Designing a minibinder against a SnoaL-like domain-containing protein

The target is a SnoaL-like domain-containing protein from Sphingomonadaceae.

Target sequence: MQDRQEIADILHQYCRGMDLLDLDLLAGAFTEDGFLDIGPDPRLQTRGAGNIYEAMKRMKRFSRSSHHLSNIQIAFESADRARCTSYIMAWHETPDGHTGTMMGQYHDKLVRTPAGWRIAERQLRMSGNDAGFQTNVHKAERNQL

Starting binder, 63 residues: MTVVERLLAAIDDDQFYAKVLFEPQALPPGVQDDAFEVLDNDELWDEFVRRGVERYRERQRQQ

In silico complex, binder last:
Amino acid sequence: MQDRQEIADILHQYCRGMDLLDLDLLAGAFTEDGFLDIGPDPRLQTRGAGNIYEAMKRMKRFSRSSHHLSNIQIAFESADRARCTSYIMAWHETPDGHTGTMMGQYHDKLVRTPAGWRIAERQLRMSGNDAGFQTNVHKAERNQL
Amino acid sequence: MTVVERLLAAIDDDQFYAKVLFEPQALPPGVQDDAFEVLDNDELWDEFVRRGVERYRERQRQQ
């Protein structure tokens, strides 16, 4: 029970870090060798909390954002390892007032560290966005009926 | 052409911010590296914004 709350808190920490543009908070959600994969293009794949810190400076180009996490499903593989799927809706505004909402799923591997649970790997899988761009993304899969 | 000039020429769109910020990896292949370079460099970003806004305003005056 406490593990589930700690995992949820670390997933939300990433979202708060993004929206506050608090890069220490954001990078602190990951293990030191953590991997963030927001798309199949290698320039969207970043290994290492320090490198995640630097790469996410790009988010300062948006004027505002609001990341909303839901549908958190946790599967424990051991006392110290878990997998998690969560849904993300992330509203963004550009400096000229254009807005777009990205919708997708985070597919995470989490590990227990001495400092608590941390994200070891995060992959964004895109469900859609209202900006009309849907190329070069990992796509969220649907069962075929 | 400079990095900024190439990127702006490839984005003939009033929503040049959105094209770079939401999906830089979806831009024409010849300018994807330029887009990431501009995103990662404050001076290039400021130039991109300045020139992009100027282009938008000039087009509005011609309408």
């Amino acid at each position: 029970m406490q593990d589930r709350q700690e995992i949820a808190d670390i997933l939300h920490q990433y979202c708060r870090g993004m929206d506050l543009l608090d890069l220490d908070l954001l990078a602190g959600a990951f293990t030191e060798d953590g991997f963030l994969d927001i798309g199949p293009d290698p320039r969207l794949q970043t290994r290492g909390a320090g490198n995640i810190y630097e790469a996410m400076k790009r988010m300062k180009r948006f004027s505002r954002s609001s990341h909303h996490l839901s549908n958190i499903q946790i599967a424990f593989e051991s006392a110290d390892r878990a997998r998690c799927t969560s849904y993300i809706m992330a509203w963004h505004e550009t400096p000229d007032g254009h807005t777009g909402t990205m919708m997708g799923q985070y597919h995470d591997k989490l590990v227990r560290t001495p400092a608590g649970w941390r994200i070891a790997e995060r992959q964004l899988r895109m469900s859609g966005n209202d900006a009309g761009f849907q190329t070069n993304v990992h796509k969220a899969e649907r069962n075929q009926l | 052409m400079t990095v900024v000039e190439r990127l702006l020429a490839a984005i003939d769109d009033d929503q040049f911010y959105a094209k770079v910020l939401f999906e830089p990896q979806a831009l024409p292949p010849g300018v994807q590296d330029d887009a990431f370079e501009v995103l990662d460099n404050d001076e290039l970003w400021d130039e991109f914004v300045r020139r992009g806004v100027e282009r938008y305003r000039e087009r509005q005056r011609q309408q």

Every structure and every outcome below is computed by structure prediction; none has been measured.

Take the starting binder as the working design. The first candidate puts phenylalanine in place of Leu21 on helix 2 and, on the loop that follows, glycine in place of Glu23 and asparagine in place of Gln25. Do these three swaps help? No: predicted affinity is lower, and the working design stays as it was. The binder's Leu21 lies against the target's Arg61, Phe62 and Thr94; Phe21 keeps Thr94 and adds Pro95, but leaves Phe62. Gly23 has no side chain to replace Glu23's hydrogen bond to the target's Asn129. Asn25 gains a hydrogen bond to the backbone of Asn136 but no longer reaches Asp41, probably because it is shorter. The whole binder also shifts, so the loss can't be pinned on one swap.

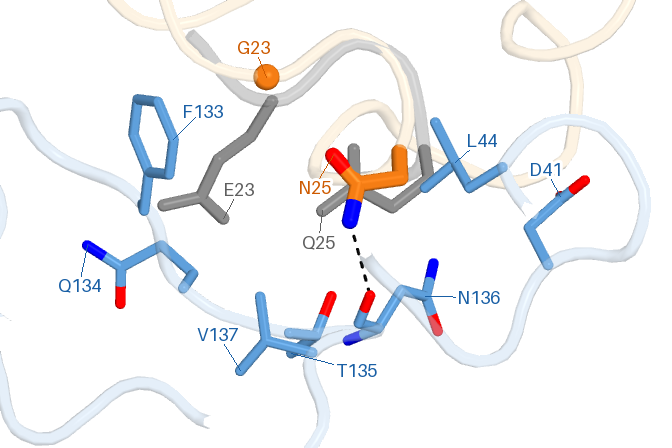
Asparagine in place of Gln25 and glycine in place of Glu23, with the old side chains in gray, the new ones in orange and target residues including Leu44, Phe133 and Asn136 in blue. Here and below, any dashes link polar atoms that lie close in one sampled model; only those that persist from model to model count as bonds in the text.

What if tyrosine takes the place of both Phe22 on helix 2 and Phe36 on helix 3, with isoleucine in place of Asp42 on helix 4? The modelled interface deteriorates sharply, and the working design is kept. Before the swaps, the binder's Phe22 sits among the target's Phe62, His92, Thr94, Thr99 and Gly100, Phe36 covers Arg43, Leu44 and Arg58, and Asp42 forms salt bridges with Lys60 and Arg61. The model no longer places this candidate reliably, so new contacts can't be read. Isoleucine has no charge to offer Lys60 and Arg61, which may be part of the trouble.

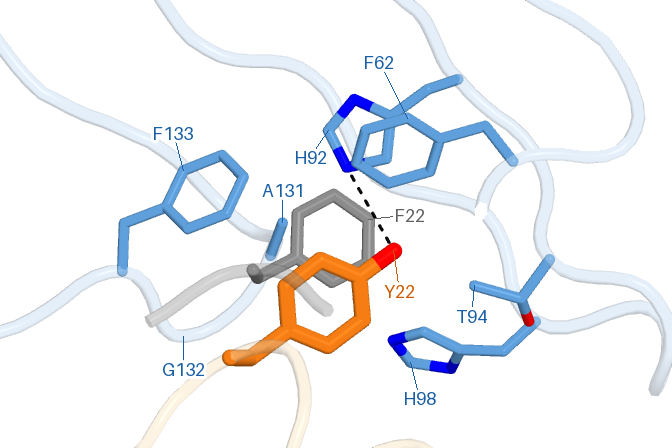
Tyrosine in place of Phe22, drawn with target residues including Phe62, His92, Thr94 and Phe133.

Now consider aspartate in place of Gln25 and serine in place of Ala26, neighbors on the loop, together with valine in place of Trp45 on helix 4. Is this an improvement on the working design? The predicted effect is strongly negative, so nothing carries forward. Asp25 still meets the target's Leu44 and Asn136 but drops Asp41, and a second negative charge near that aspartate is plausibly unwelcome. Ser26 loses a slight touch on Thr135. Val45 still rests on Arg61, though with a much smaller side chain. Nearby, the binder's Asp42 gives up its salt bridge with Arg61. The three swaps can't be separated.

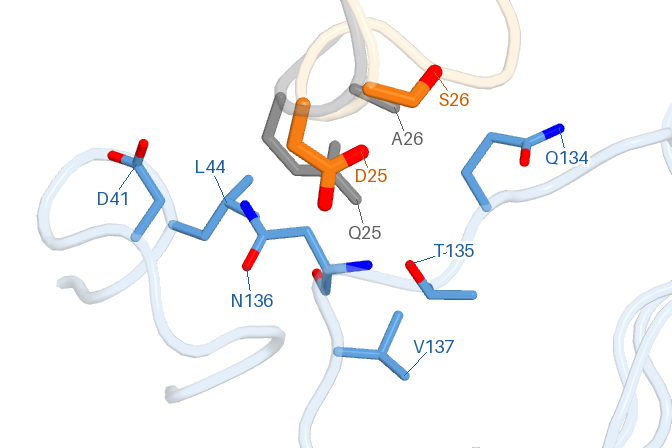
Aspartate in place of Gln25 and serine in place of Ala26, near the target's Asp41, Leu44, Thr135 and Asn136.

Could tyrosine in place of Leu21 on helix 2 work, paired with valine in place of Ala35 on helix 3? This candidate is predicted to diminish binding greatly, and the working design is unchanged. Tyr21 keeps contact with the target's Thr94 and picks up Pro95, but loses the packing that Leu21 had on Arg61 and Phe62. The larger aromatic ring seems to fit this spot less well than leucine. Position 35 has no steady contact with the target before or after, so its share in the result is unclear.

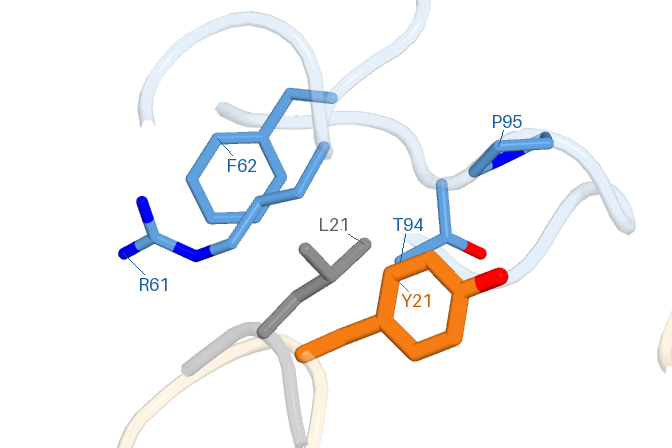
Tyrosine in place of Leu21, beside the target's Arg61, Phe62, Thr94 and Pro95.

The next candidate sets leucine in place of Glu23 and aspartate in place of Asn41, both on loops, and phenylalanine in place of Asp42 at helix 4. Does the trade of charge for bulk pay? Predicted affinity is lower, and the earlier binder remains the working design. Leu23 can't make the side-chain hydrogen bond that Glu23 made to the target's Asn129. Phe42 still lies against Lys60, but both salt bridges of Asp42 are gone, a likely cost beside two positive residues. Asp41 loses even the light touch Asn41 had on Arg61. The pose moves too, and the binder's Phe22 comes away from the target's Phe62.

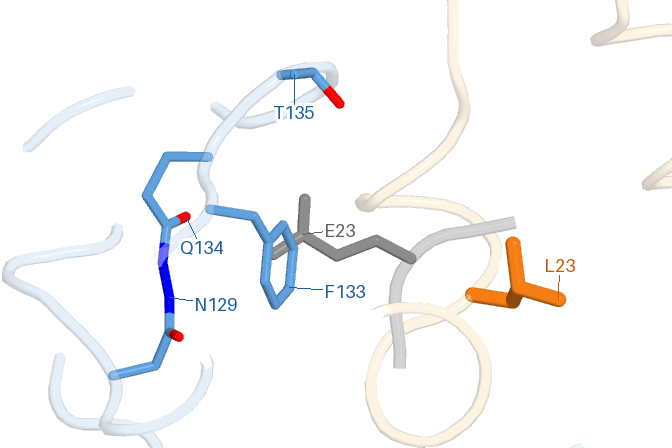
Leucine in place of Glu23, with the target's Asn129, Phe133, Gln134 and Thr135.

Suppose helix 2 receives lysine in place of Tyr17 and tyrosine in place of Phe22, while helix 3 receives tryptophan in place of Phe36. Better or worse? Much worse: the modelled interface deteriorates, and the working design stands. Yet several contacts look respectable. Lys17 forms a salt bridge with the target's Asp96, though it gives up the packing of Tyr17 on Thr94 and Pro95. Tyr22 bonds to the backbone of His92 and Gly100 but leaves Thr94 and Thr99. Trp36 covers the same three target residues as Phe36. The contacts alone don't account for so large a fall.

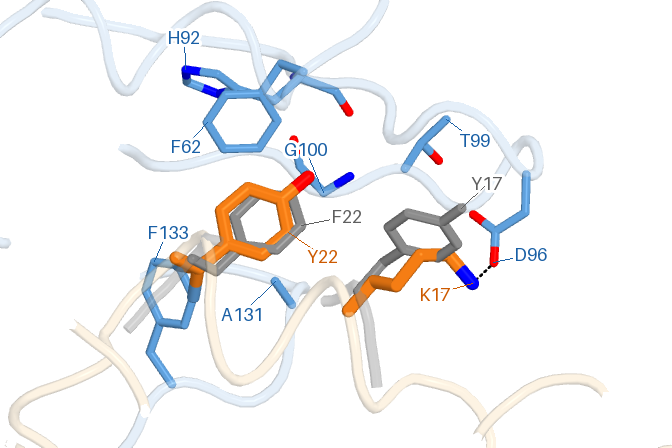
Tyrosine in place of Phe22 and lysine in place of Tyr17, with target residues including Phe62, His92, Asp96 and Phe133.

How does the working design respond to serine in place of Ala18 and asparagine in place of Lys19, both on helix 2, plus leucine in place of Asp33 on helix 3? It is predicted to bind less well, and the swaps are dropped. Ala18 rests on the target's His98, whereas Ser18 only brushes Ala131. Asn19 makes a faint touch on Gln134, where Lys19 had no steady contact. Asp33 forms a salt bridge with Arg43; uncharged Leu33 can't, and merely grazes it. That lost charge pairing is a reasonable suspect, but the three changes came together.

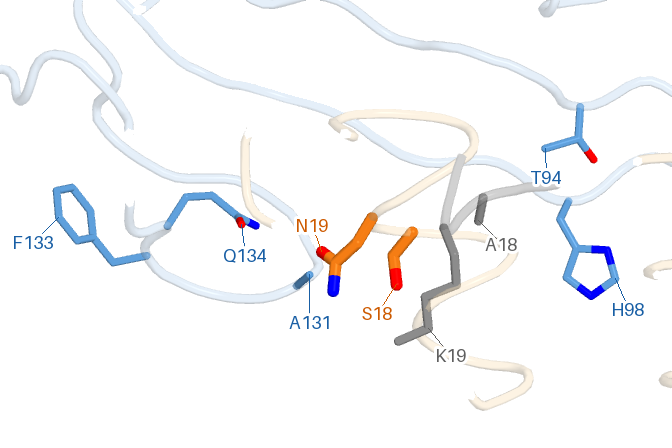
Serine in place of Ala18 and asparagine in place of Lys19, near the target's His98, Ala131 and Gln134.

Next come arginine in place of Leu21 on helix 2, tyrosine in place of Gln25 on the loop after it, and alanine in place of Asn41 before helix 4. Will the binder tolerate them? The predicted effect is negative and large, leaving the working design as before. No dependable placement emerges, so only the old contacts can be discussed. Leu21 lies on the target's Phe62 and Thr94 and also on Arg61; a positive side chain here would sit near another positive one, which probably counts against it. What the other two swaps contribute is unknown.

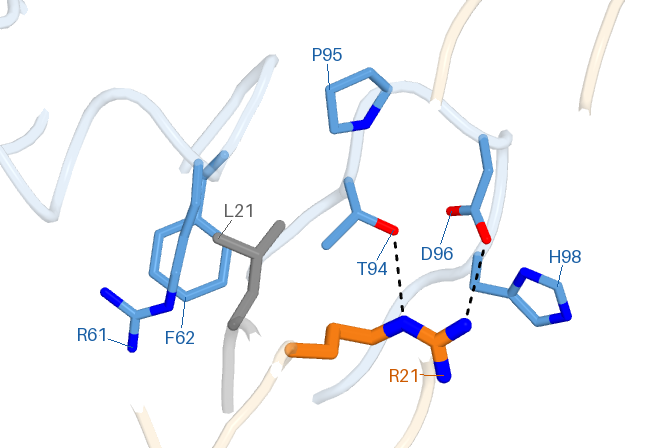
Arginine in place of Leu21, drawn with target residues including Arg61, Phe62, Thr94 and Asp96.

Can two residues at the margin of the interface be changed freely? The candidate has serine in place of Asp14 on helix 2 and tyrosine in place of Val38 on helix 3. Predicted affinity is far lower, and the working design is retained. Asp14 has only a light touch on the target's Asp96, and Val38 only a light one on Arg61. Once again the model gives no trustworthy placement. Tyrosine is much larger than valine and may not fit where Val38 sits, but the old contacts are too slight to explain the result.

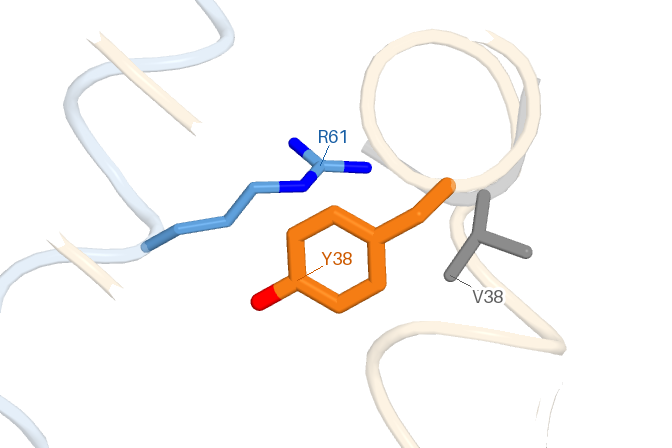
Tyrosine in place of Val38, with the target's Arg61.

What follows from leucine in place of Phe36 on helix 3 and tyrosine in place of Asp42 on helix 4? The modelled interface deteriorates badly, so the working design does not change. Phe36 had covered the target's Arg43, Leu44 and Arg58, and Asp42 had paired with Lys60 and Arg61. The candidate's own placement is too uncertain to read. Tyrosine, like the isoleucine and phenylalanine tried at 42, lacks the negative charge that suits those two target residues, which is a likely part of the loss.

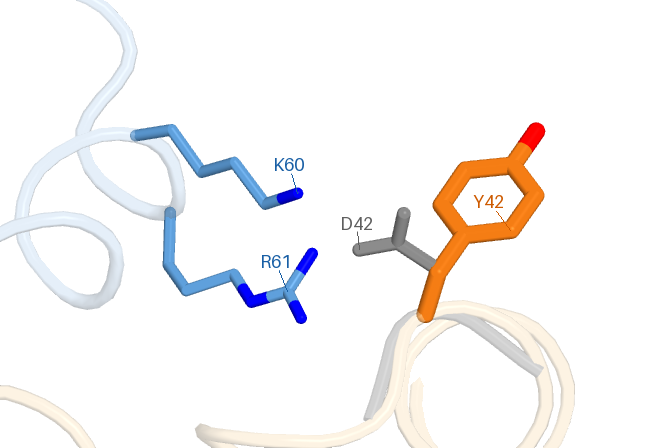
Tyrosine in place of Asp42, laid onto the earlier design's pose, with the target's Lys60 and Arg61.

Aspartate returns in place of Asn41, this time with arginine in place of Tyr56 far along helix 4. Does this pair do any better? Yes: it is predicted to boost binding, and both swaps enter the working design. Tyr56 had no steady contact with the target, while Arg56 forms a salt bridge with Asp96, a natural match of opposite charges. Asp41 touches Arg61 only lightly, just as Asn41 did. The new salt bridge is the visible gain, though the two swaps were not tested apart.

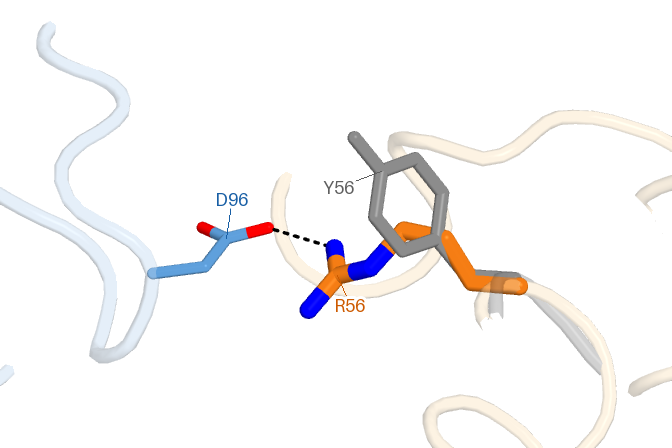
Arginine in place of Tyr56, with the target's Asp96.

To that updated binder, add glycine in place of Glu23 on the loop, isoleucine in place of Val38 on helix 3 and tyrosine in place of Val49 on helix 4. What happens? The modelled interface improves, and all three swaps are carried forward. Val49 had no steady contact; Tyr49 packs on the target's Thr94 and Pro95 and hydrogen-bonds to Asp96, both side chain and backbone. An aromatic ring with a polar end plausibly suits that mixed surface. Gly23 gives up the bond to Asn129, and Ile38 touches Arg61 as lightly as Val38 did. The pose shifts, with the binder's Tyr17 now bonding to Asp96 and packing on His98.

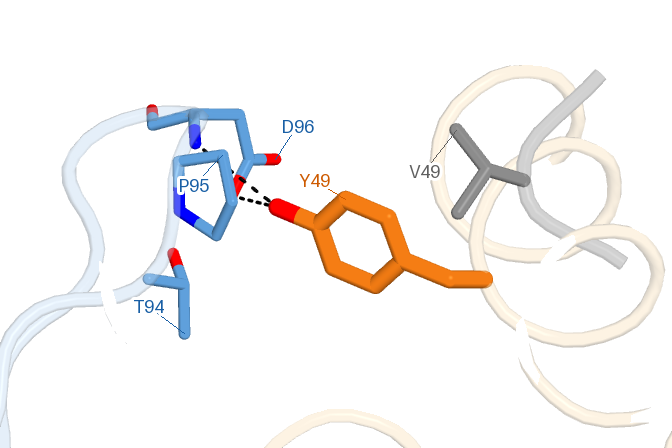
Tyrosine in place of Val49, with the target's Thr94, Pro95 and Asp96.

Do residues away from the target matter? Try serine in place of Thr2 near the start of the chain and alanine in place of Val31 on the loop before helix 3. The predicted effect is strongly negative, and the working design keeps its threonine and valine. Neither position has steady contact with the target, before or after. The pose nonetheless shifts: the binder's Tyr17 loses its hydrogen bond to Asp96 and its packing on His98. Why such mild swaps should do this is not visible in the contacts.

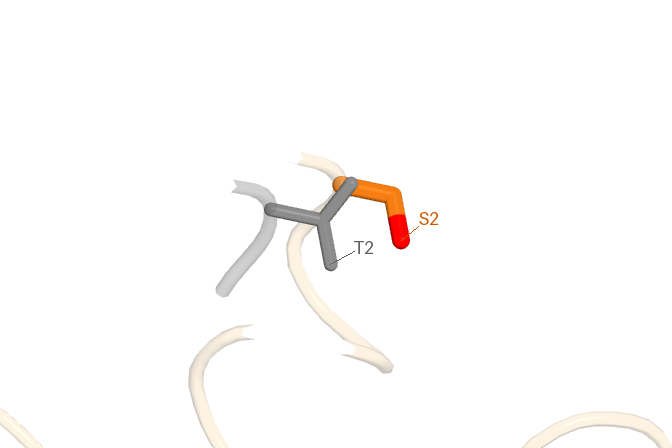
Serine in place of Thr2, where no target residue is close enough to be drawn.

Alanine in place of Val31 appears again, now with phenylalanine in place of Lys19 on helix 2. Is the result as poor? No, predicted affinity is essentially unchanged, and without a gain the working design stays put. Phe19 only grazes the target's Arg61. Elsewhere the binder's Asp42 loses its salt bridge with Arg61 and Gln25 its packing on Leu44, while the backbone of Val20 gains a hydrogen bond to Arg61. These changes may roughly cancel. Alanine at 31 is evidently not ruinous in every combination.

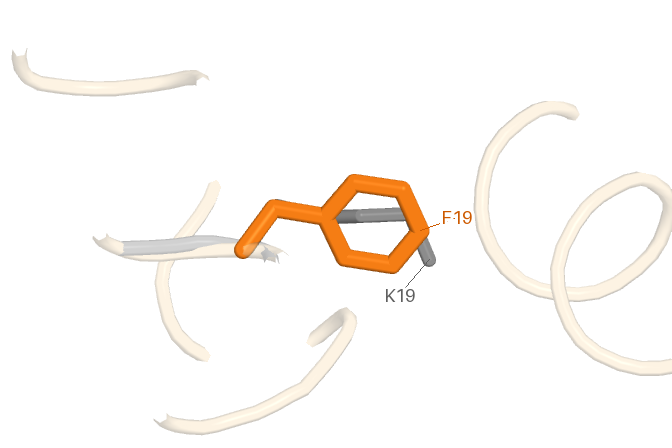
Phenylalanine in place of Lys19, where no target residue is close enough to be drawn.

Serine in place of Thr2 also gets another test, joined by aspartate in place of Glu43 on helix 4. Does the new partner rescue it? It does not; the candidate is predicted to diminish binding severely, and the working design is kept. Both residues lack steady target contact throughout. The pose shifts, and Tyr17 again loses its bond to the target's Asp96, while Leu21 moves off His92 and onto Arg61 and Phe62. The contacts record the shift without explaining its cause.

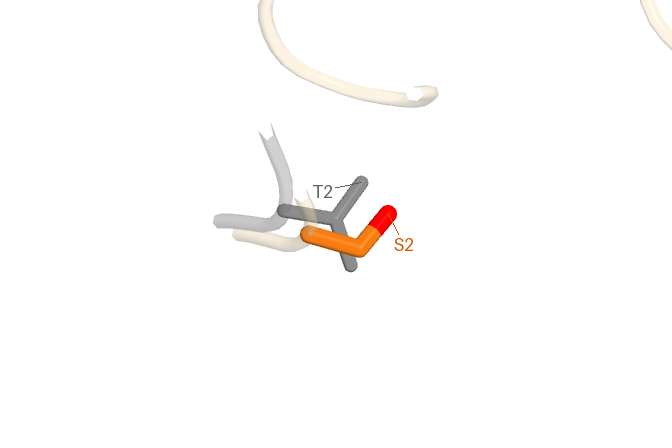
Serine in place of Thr2 in this second pairing, where no target residue is close enough to be drawn.

Finally, alanine in place of Val31 is combined with aspartate in place of Glu43 and glutamate in place of Gln60, both on helix 4. Can three residues with no steady target contact be exchanged at once? The modelled interface deteriorates greatly, and the working design survives intact. The binder shifts, and Tyr17 loses both its hydrogen bond to Asp96 and its packing on His98, turning to Thr94 and Pro95 instead. None of the three swaps touches the target, so the reason remains open.

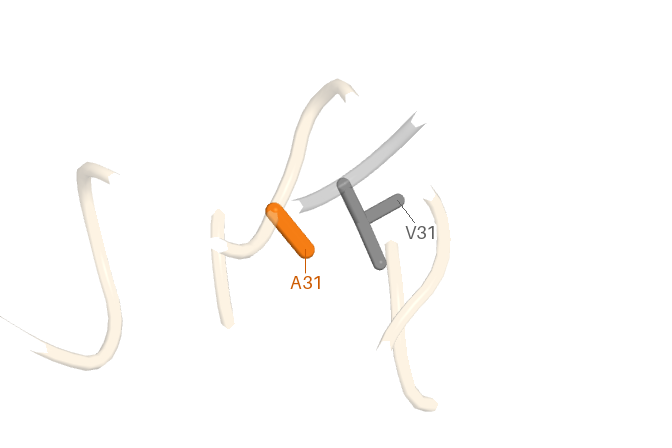
Alanine in place of Val31, where no target residue is close enough to be drawn.

The overall best is therefore the binder carrying Gly23, Ile38, Asp41, Tyr49 and Arg56, with predicted affinity far higher than the starting design's.

Final binder: MTVVERLLAAIDDDQFYAKVLFGPQALPPGVQDDAFEILDDDELWDEFYRRGVERRRERQRQQ

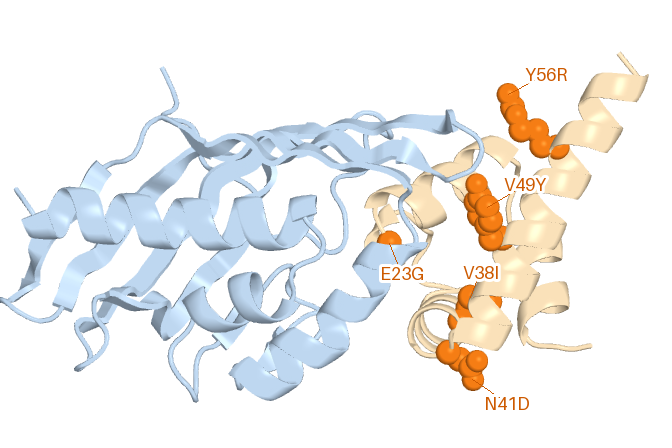
The whole final complex, with the target in pale blue, the binder in pale orange and the side chains that differ from the start as orange spheres.

What does this target want from a binder? The predictions favor a greasy center on helix 2. Leu21 meets the target's His92, Thr94, Thr99 and Gly100, and Phe22 reaches as far as Phe133. Phenylalanine, tyrosine and arginine at 21 all came with losses, as did tyrosine at 22, though always alongside other swaps. Phe36 on helix 3, over Asp41, Arg43 and Leu44, also looks worth keeping: tyrosine, tryptophan and leucine there each belonged to a much worse candidate.

Around that center, the target's positive residues call for acids. Asp33 pairs with Arg43, and Asp42 with Lys60 and Arg61. Every uncharged replacement tried at these two positions accompanied a loss, although one candidate held its level with the Arg61 pairing gone. On the loop, Gln25 is the safest choice seen; asparagine, aspartate and tyrosine all arrived in weaker candidates.

Near the target's Asp96, the predictions favor Tyr49, which combines packing with hydrogen bonds, and Tyr17, which bonds to the same residue. Arg56 entered through a salt bridge with Asp96, but in the final model it lies against His98 instead. Glu23 seems expendable, since glycine there appears in both a worse candidate and a better one.

Avoid removing the acids that face Lys60 and Arg61, or crowding Leu21 with an aromatic ring. Be wary, too, of assuming that distant residues are free to change: swaps at Thr2 and Glu43 came with large predicted losses in both candidates that carried each, for reasons the contacts don't show.